The surface our binder covers is a stretch of β-strands with helices on either side, and it belongs to a cytosol aminopeptidase domain-containing protein from Gammaproteobacteria.

Here is the target: MKLKKNVIGILACAENMPGSQASRPGDVVTTMSGITVEILNTDAEGRLVLCDALTYSKKFKPKYVIDIATLTGACLVGLGKYPSGLFSKSDKISKLIEKSSERTGDRVWRLPLYDDYFDEIKTNFADIQNIGGRYGGAITAAAFLAKFTEGLEWAHLDIAGTAWDEGANKGSTGRPVSLLIDFVRSN

And here is our starting design, an 89-residue minibinder: DDDDLELEVKKGMLEFSLGDDDDDDDVYVQHILIPNGPVILILFTSDDLAPDDKAKALKEAAKLLLEIAKKAKKLDDDITFKIEVRAFN

This is the structural model for those sequences.
Amino acid sequence: MKLKKNVIGILACAENMPGSQASRPGDVVTTMSGITVEILNTDAEGRLVLCDALTYSKKFKPKYVIDIATLTGACLVGLGKYPSGLFSKSDKISKLIEKSSERTGDRVWRLPLYDDYFDEIKTNFADIQNIGGRYGGAITAAAFLAKFTEGLEWAHLDIAGTAWDEGANKGSTGRPVSLLIDFVRSN
Amino acid sequence: DDDDLELEVKKGMLEFSLGDDDDDDDVYVQHILIPNGPVILILFTSDDLAPDDKAKALKEAAKLLLEIAKKAKKLDDDITFKIEVRAFN
């Protein structure tokens, strides 16, 4: 008997209107999961949206969760515009994504998610803080998200360098559509 | 190329229409439990843009999800693909 493959796409967006509000540096917010976050940089709000989306996804008891985000300028600086950054605590989902990347030509490169990066988001004033140190910002952003993925087979794709073209062909590149299609068909 | 994209955001402040001549019902979460659980794809685009540019970025992200759903179903009719737009704090 062949089971149907069920895919749920979630388009995560911010609830707040731009320009009139602000978390202030030093504020502590409580996320949907109950984890508290010290806000050290108000410009890093994307991970706060994503962390709640990851918590929300748990109610579906998913087999795999992939978040795809134009998340960090550090990813663009570090990898340039050709591969997307791949982050996960799980070699299993990482290898599945890398296989889909190879089959489709939609390139990814896996970056580390060592304990050192989790140490960088520790704080005395909340469970975690929203940024790490000066360096490795793409990795510490992924470490932040990882705190909300307990019990999930999760991977993060930072597409900040690959989502948009500039110049005469400015606009969305359509990446990583072919990779994601291959992944959902194969898994 | 510009099908009407129609989205309903249950808690969000933005609506988009995506016209694909299929069912124009609201895109919302299905609560059906399925063995082996679903694959979940979460998309987020930067929110440091002006409000009109944020709406364009959200529309492009929604087109990406719809493109994935249409192409995946065309290639494998056993795939069910549901799209939810959700605002988060």

The binder's strands 3 and 4 run along both sides of the target strand spanning Lys5 to Cys13, while its helix 2 rests against the target helix around Ile181. Every structure and binding effect we discuss is computed, and none is measured.

Each step tries swaps on the incumbent, the best design so far. Swapped residues are always the binder's, and the partners they touch are the target's.

## Step 1: Both strands

We begin with L41M+F44M+K82V+V85G. On strand 3, Leu41 touches Val7 and Ile66, and Phe44 touches Gly46, Val49 and Ala69. On strand 4, Lys82 makes backbone hydrogen bonds and Val85 contacts Leu11.

The combination seems to diminish predicted affinity, and no reliable binding mode emerges. Glycine may loosen strand 4, but we can't separate the four swaps.

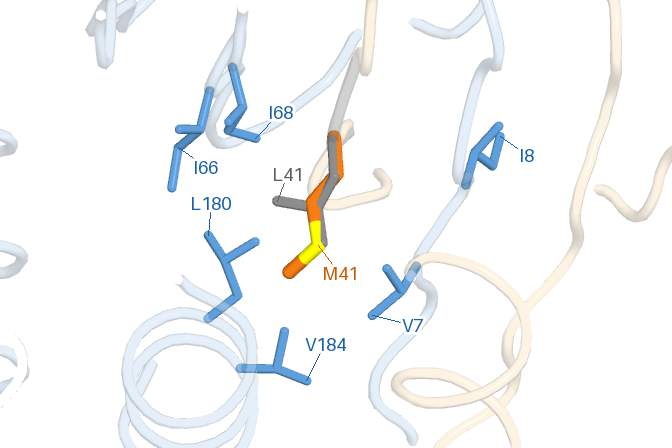
L41M near target Val7, Ile66 and Leu180, with the old side chain gray, the new one orange and target residues blue. These views use one predicted model apiece and draw its polar contacts as dashes; a bond that most other predictions lack is treated as absent in the text.

## Step 2: Entering strand 3

Next is V39I. Val39 pairs its backbone with Asn6 and Ile8 and leans on Tyr64 and Phe183.

What happens to predicted binding is that it goes up, so we keep the swap. Isoleucine retains those partners and reaches Val184 and Asn187. Its extra carbon probably fills spare room while preserving a branched shape that suits strands.

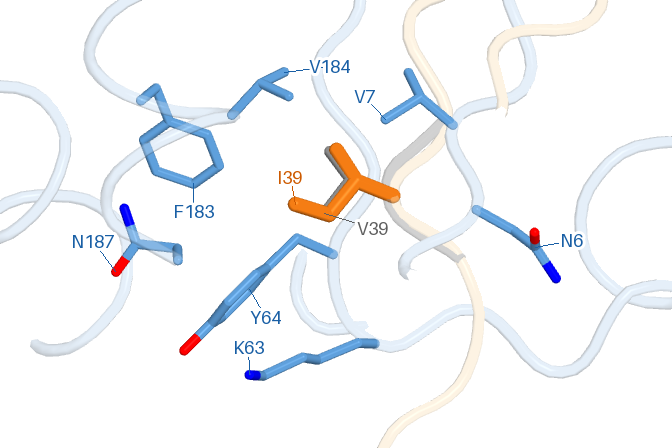
V39I with target Tyr64, Phe183, Val184 and Asn187.

## Step 3: Loop, helix and strand

Now take L49K+L64I+T80N. Loop residue Leu49 has no lasting partner, Leu64 in helix 2 touches Val177, and Thr80 on strand 4 pairs with Lys5 and Val7.

The model says this strengthens the interface, and all three carry forward. Lys49 stays free, Ile64 moves to Trp164, and Asn80 adds contact with Lys4 and a hydrogen bond to Asn6. Either new fit could contribute.

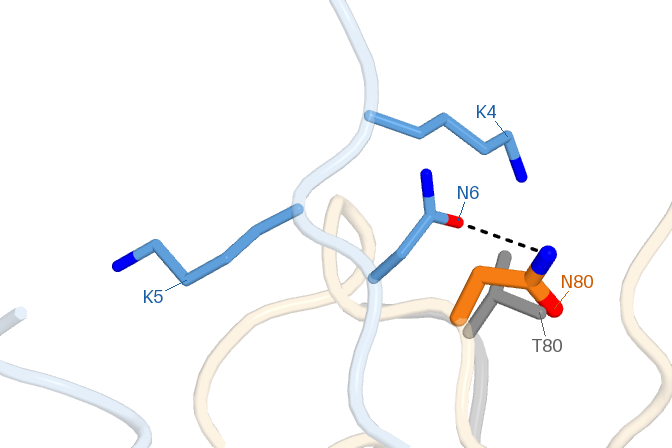
T80N with target Lys4, Lys5 and Asn6.

## Step 4: Strand 3 and the following loop

Consider I42K+L43I+K49H+A50D. Ile42 sits among Ile10, Ala53, Leu54, Val65 and Asp67, and Leu43 touches Ile68 and Trp164. Neither loop residue has a regular partner.

In the event of these swaps, affinity is expected to fall sharply, and the binder's placement becomes uncertain. Burying lysine's charge in mostly nonpolar surroundings is a plausible cause, though it isn't tested alone.

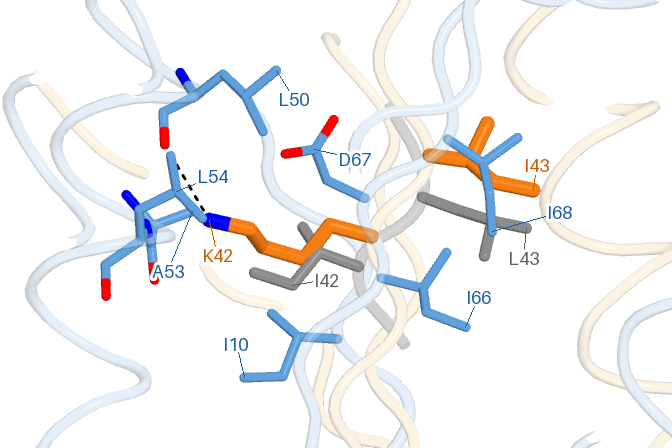
I42K+L43I with target Ile10, Ala53, Leu54 and Ile68.

## Step 5: Across the interface

Here we have I40V+P51F+E67K+F88M. Ile40 touches Ile10, Ser57, Phe60, Pro62 and Val65. In helix 2, Pro51 is free and Glu67 grazes Val177. Phe88, ending strand 4, nestles among Ala12, Met32, Val49, Asp52, Ala53 and Tyr56.

The set seems to diminish predicted affinity greatly. Phe51 finds Trp164 and Lys67 meets Val177, but Val40 loses Ser57, and Met88 loses Ala12, Met32 and Tyr56. Two less completely filled pockets may outweigh the gains.

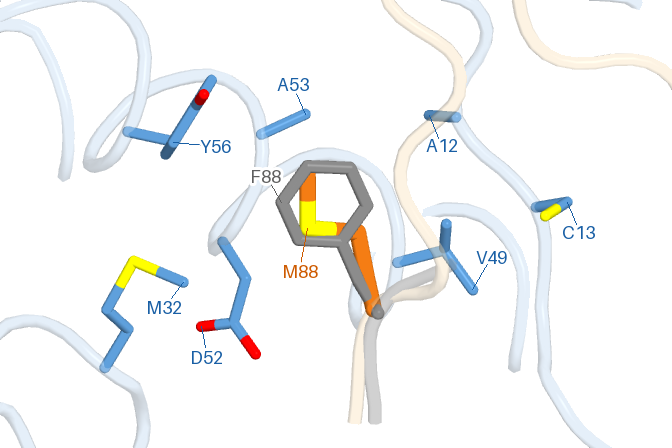
F88M with target Ala12, Met32, Val49 and Tyr56.

## Step 6: Three separate sites

We try N36Q+P51M+R86W. Loop residue Asn36 touches Lys63, Pro51 has no partner, and Arg86 on strand 4 lies against Tyr56.

What happens to modelled binding is that it goes far down. Without a trustworthy complex, the contacts can't tell us why, although tryptophan might crowd the space beside Tyr56.

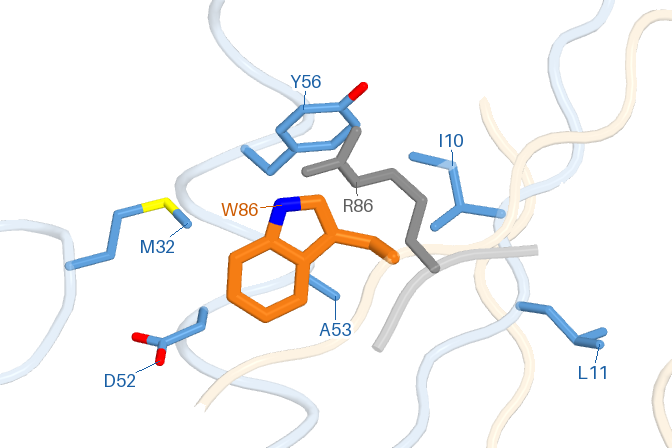
R86W with target Ile10, Asp52, Ala53 and Tyr56.

## Step 7: Two leucines

Now comes L41A+L43A. Leu41 touches Val7, Ile66 and Leu180, and Leu43 touches Ile68 and Trp164. Both backbones bond to the central target strand.

The model says this severely weakens the interface. The binder shifts and both positions lose those backbone bonds, with Ala41 only brushing Ile66 and Asp67, and Ala43 bonding to Ile68. The leucines' bulk apparently helps hold the strand in place.

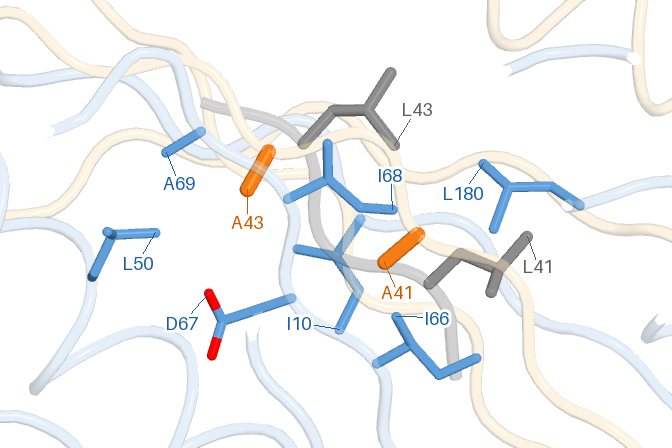
L41A+L43A with target Ile10, Ile66, Ile68 and Leu180.

## Step 8: The loop before strand 3

Take P38E. Pro38 tucks against Asn6, Ile8, Phe60 and Pro62, with a backbone bond to Lys63.

In the event of P38E, predicted affinity drops steeply. Glutamate adds backbone bonds to Asn6 and Tyr64 but gives up all of proline's packing. This niche probably favors a nonpolar side chain over a charged one.

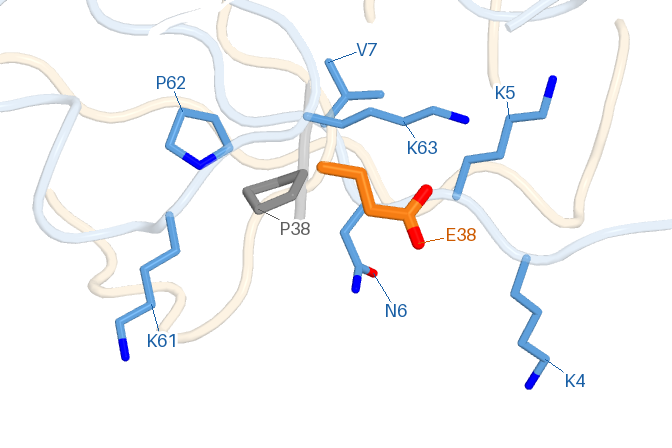
P38E with target Asn6, Pro62 and Lys63.

## Step 9: Strand 3 and helix 2

Next we have I42H+A62E+K73R. Ile42 occupies its pocket by Ile10 and Leu54. In the helix, Ala62 grazes Leu11, and Lys73 lies near the like charge of Lys4.

These seem to diminish predicted affinity drastically, leaving no convincing arrangement. As in step 4, a polar residue enters the pocket, though glutamate beside Leu11 could also be costly.

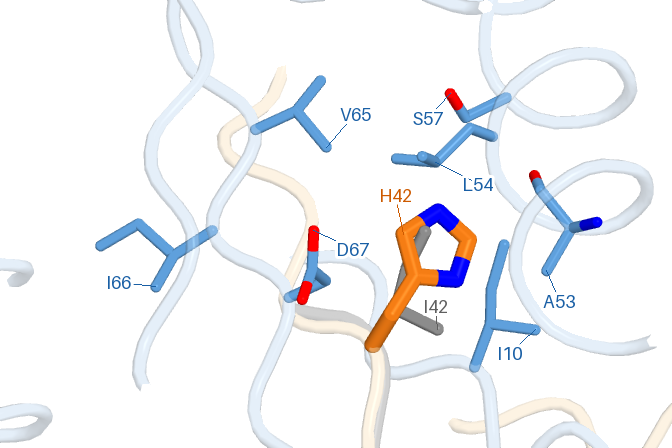
I42H with target Ile10, Ala53, Leu54 and Val65.

## Step 10: Two loop positions

Consider I34S+T45V. Ile34 only skims Asn6, and Thr45, just past strand 3, rests on Trp164.

What happens to predicted binding is that it goes up, giving us a new incumbent. Ser34 still skims Asn6, and Val45 lightly touches Thr70 and Trp164. Such faint contacts don't explain the gain.

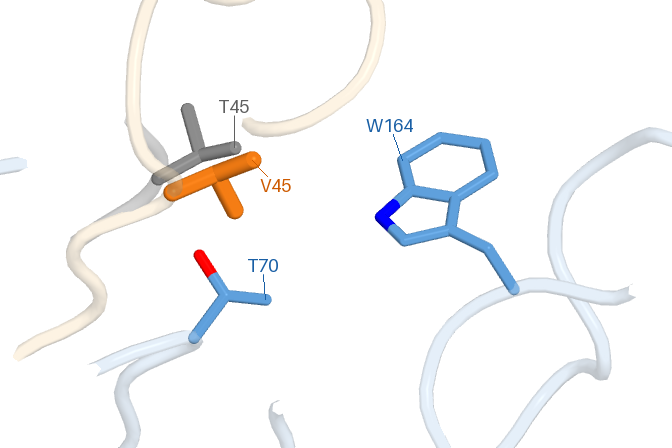
T45V with target Thr70 and Trp164.

## Step 11: The end of strand 3

Here is F44M alone. Phe44 touches Gly46, Val49, Leu50 and Ala69, and bonds through its backbone to Ile68 and Thr70.

The model says the interface stays about as strong, so the incumbent stands. Methionine loses the Thr70 bond but keeps the same packing partners, suggesting that a flexible hydrophobic chain can replace the ring.

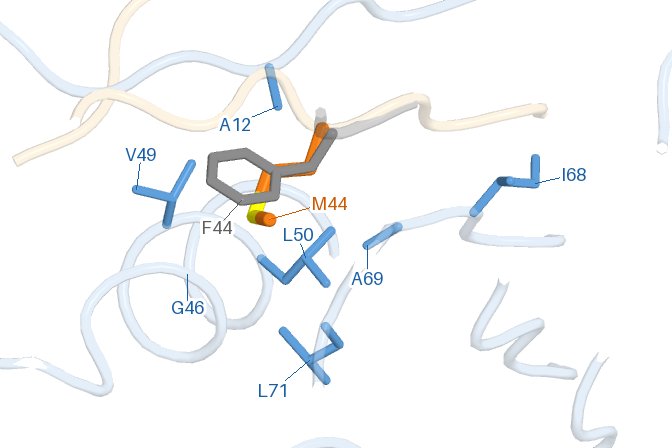
F44M with target Gly46, Val49, Leu50 and Ala69.

## Step 12: The loop before strand 4

We turn to D78W. Asp78 forms a salt bridge with Lys2 and a backbone bond with Lys5.

In the event of D78W, affinity will probably decrease. Tryptophan lies against Lys2 and Lys4, and the salt bridge disappears. A bulky ring may be poorly suited to this charged edge.

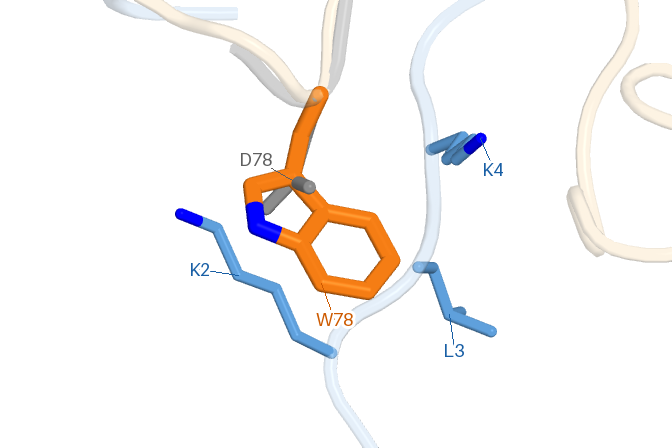
D78W with target Lys2, Leu3 and Lys4.

## Step 13: Three strand positions

Now take I39T+L43I+F88M. Ile39 touches Tyr64, Phe183, Val184 and Asn187, Leu43 touches Leu11 and Ile68, and Phe88 fills its pocket by Met32.

The trio seems to diminish predicted affinity substantially. Thr39 packs against Phe183 alone, Ile43 loses Leu11, and Met88 loses Ala12 and Met32. Packing thins at all three sites, so we can't single one out.

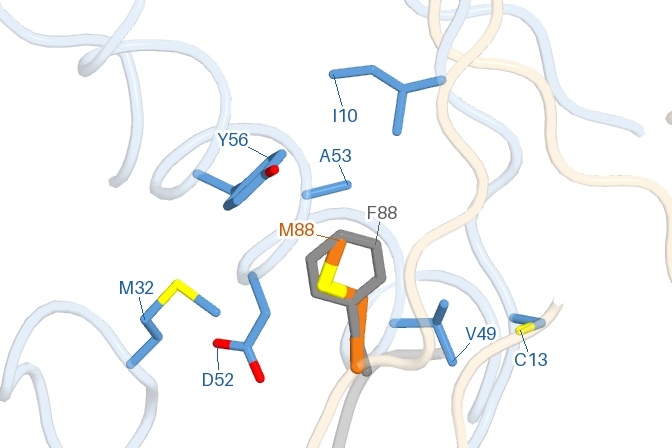
F88M with target Met32, Val49, Ala53 and Tyr56.

## Step 14: Around the central strand

Next is L43I+L65V+A72Q+D76E. Leu43 and the helix's Leu65 both touch Leu11, with Leu65 also covering Gly9. Ala72 grazes Ile181, and loop residue Asp76 brushes Lys5 and Arg185.

What happens to modelled binding is that it plunges, with no dependable docking. Reshaping both leucines may spoil the fit around Leu11. L43I has now appeared in three large setbacks, but always in company.

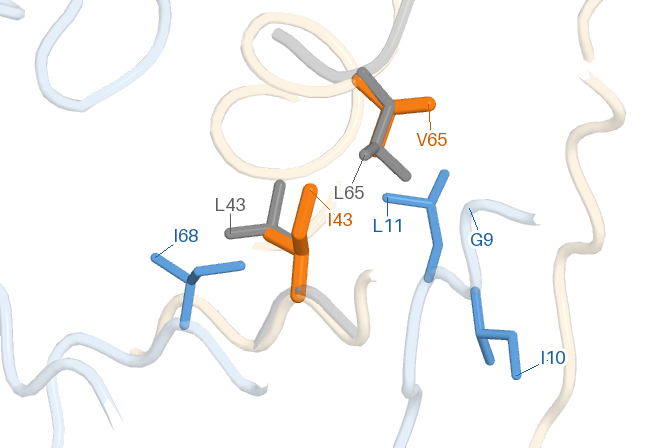
L43I+L65V with target Gly9, Ile10, Leu11 and Ile68.

## Step 15: The end of strand 4

Here is F88M by itself. Recall that Phe88 touches Ala12, Met32, Val49, Asp52, Ala53 and Tyr56.

The model says this weakens the interface. Methionine keeps the backbone bonds but loses Ala12, Met32 and Tyr56, so the broad ring likely fills this pocket better. The drop is smaller than in steps 5 and 13, implying that other swaps also cost something there.

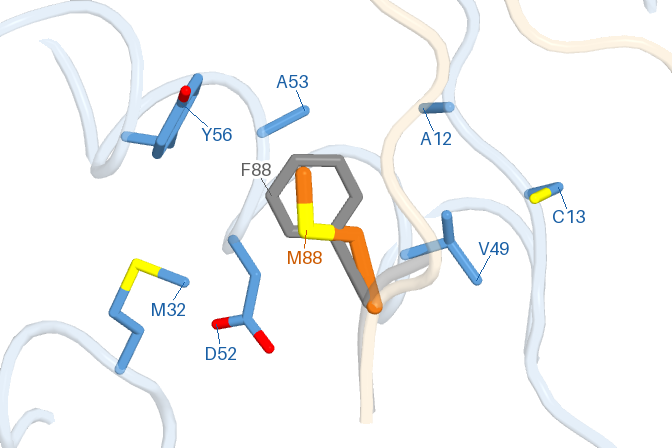
F88M with target Ala12, Met32, Ala53 and Tyr56.

## Step 16: Helix 2 and strand 4

Consider A72L+R86L. Ala72 just reaches Ile181, while Arg86 lies on Tyr56 and pairs with Leu11 and Cys13.

In the event of this pair, affinity is predicted to decrease. Leu72 gains Val184 and Arg185, and Leu86 gains Ile10. However, the binder's Ile79 loses Lys5, Val184 and Arg185, so Leu72 may simply displace a useful neighbor.

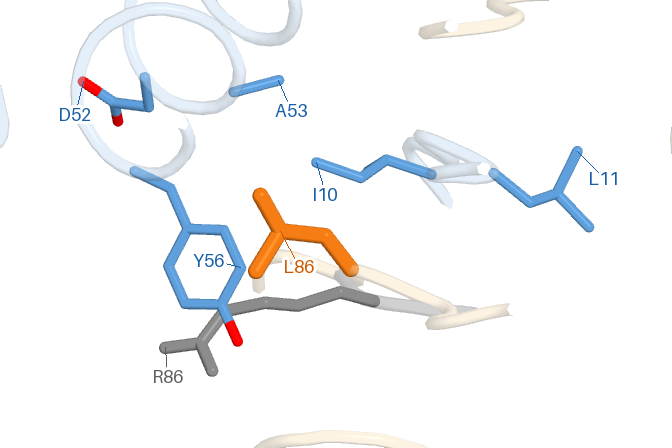
R86L with target Ile10, Leu11 and Tyr56.

## Step 17: Both ends of strand 3

We try P38L+F44T. Pro38 sits by Ile8, Phe60 and Pro62, and Phe44 covers Gly46, Val49, Leu50 and Ala69.

The pair seems to diminish predicted affinity. Leu38 keeps proline's partners and adds Val7. Thr44 hydrogen-bonds to the backbone of Ala12 but loses Gly46 and Val49. Threonine may be too small, or proline's rigidity may be missed.

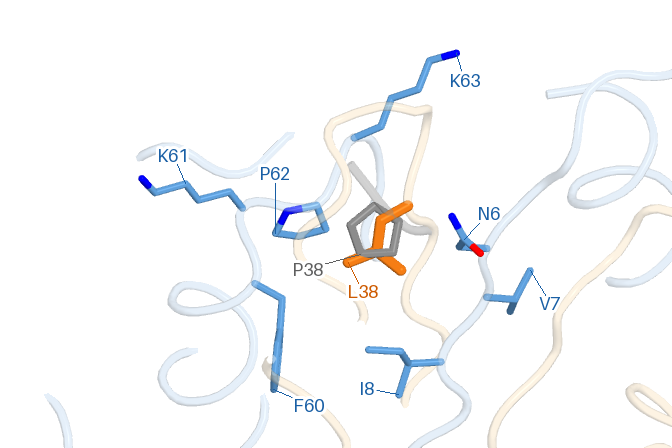
P38L with target Asn6, Ile8, Phe60 and Pro62.

## Step 18: Strand, helix and loop

Now comes I39T+F44M+E60D+D78S. Ile39 lies by Tyr64, Phe183, Val184 and Asn187, and Phe44 by Val49 and Leu50. Glu60 in the helix grazes Trp164, and Asp78 bridges to Lys2.

What happens to predicted binding is that it goes up, and we keep all four. Thr39 retains its backbone bonds and Phe183, Met44 trades Val49 for Leu71, Asp60 has no lasting partner, and Ser78 gives up the salt bridge. The binder's Val45 now bonds to Ala12 and packs against Ala12 and Cys13. That extended strand pairing may help, but it also appeared with F44M alone, without a gain, so the cause remains open.

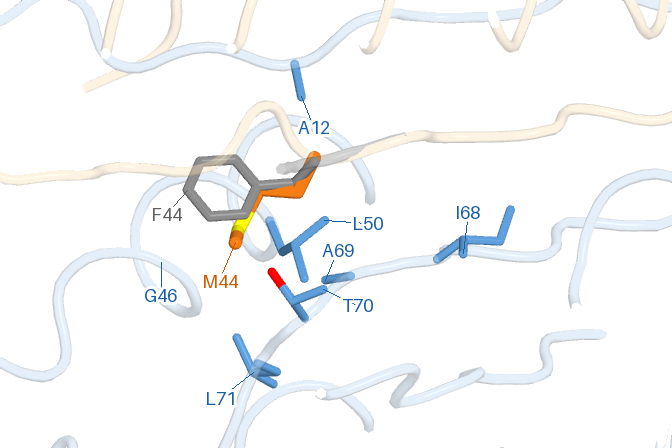
F44M with target Gly46, Leu50, Ala69 and Leu71.

## What the target wants

Step 18 gives our best design, predicted to bind far better than the start and with a confidently modelled interface. It carries I34S+V39T+F44M+T45V+L49K+E60D+L64I+D78S+T80N.

Its sequence is: DDDDLELEVKKGMLEFSLGDDDDDDDVYVQHILSPNGPTILILMVSDDKAPDDKAKALKDAAKILLEIAKKAKKLDDSINFKIEVRAFN

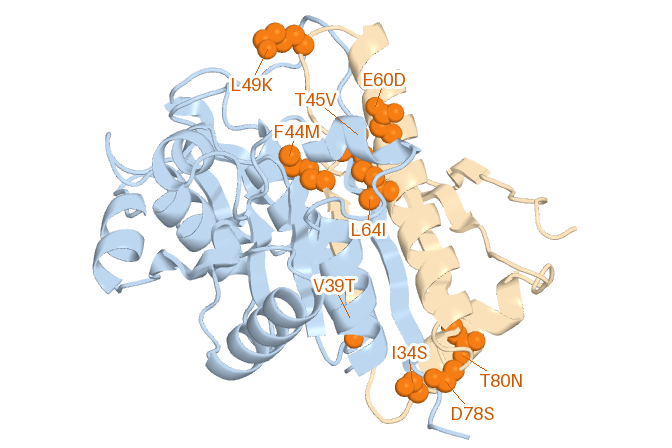
The whole final complex, with the target pale blue, the binder pale orange and side chains that differ from the start as orange spheres.

The predictions favor two binder strands hydrogen-bonded along the target's central strand, with strand 3 also pairing to target Tyr64 through Ile68. On the binder, they favor keeping the hydrophobic run of Ile40, Leu41, Ile42 and Leu43, with Pro38 in its nonpolar niche and the ring of Phe88 beside target Met32 and Tyr56. Binder Leu65, Ile68 and Ile79 supply further nonpolar packing.

Other binder positions look more forgiving. Position 44 takes phenylalanine or methionine. Position 39 accepts branched side chains, with isoleucine beating valine in isolation and threonine working in the final combination. Position 78 can be small and polar without a salt bridge.

The predictions argue against charge at 38, bulk at 78, methionine at 88 and trimming both strand leucines to alanine. Less directly, they discourage polar residues at 42 and isoleucine at 43. Above all, they favor preserving the existing fit, since extra contacts do not reliably bring better modelled binding.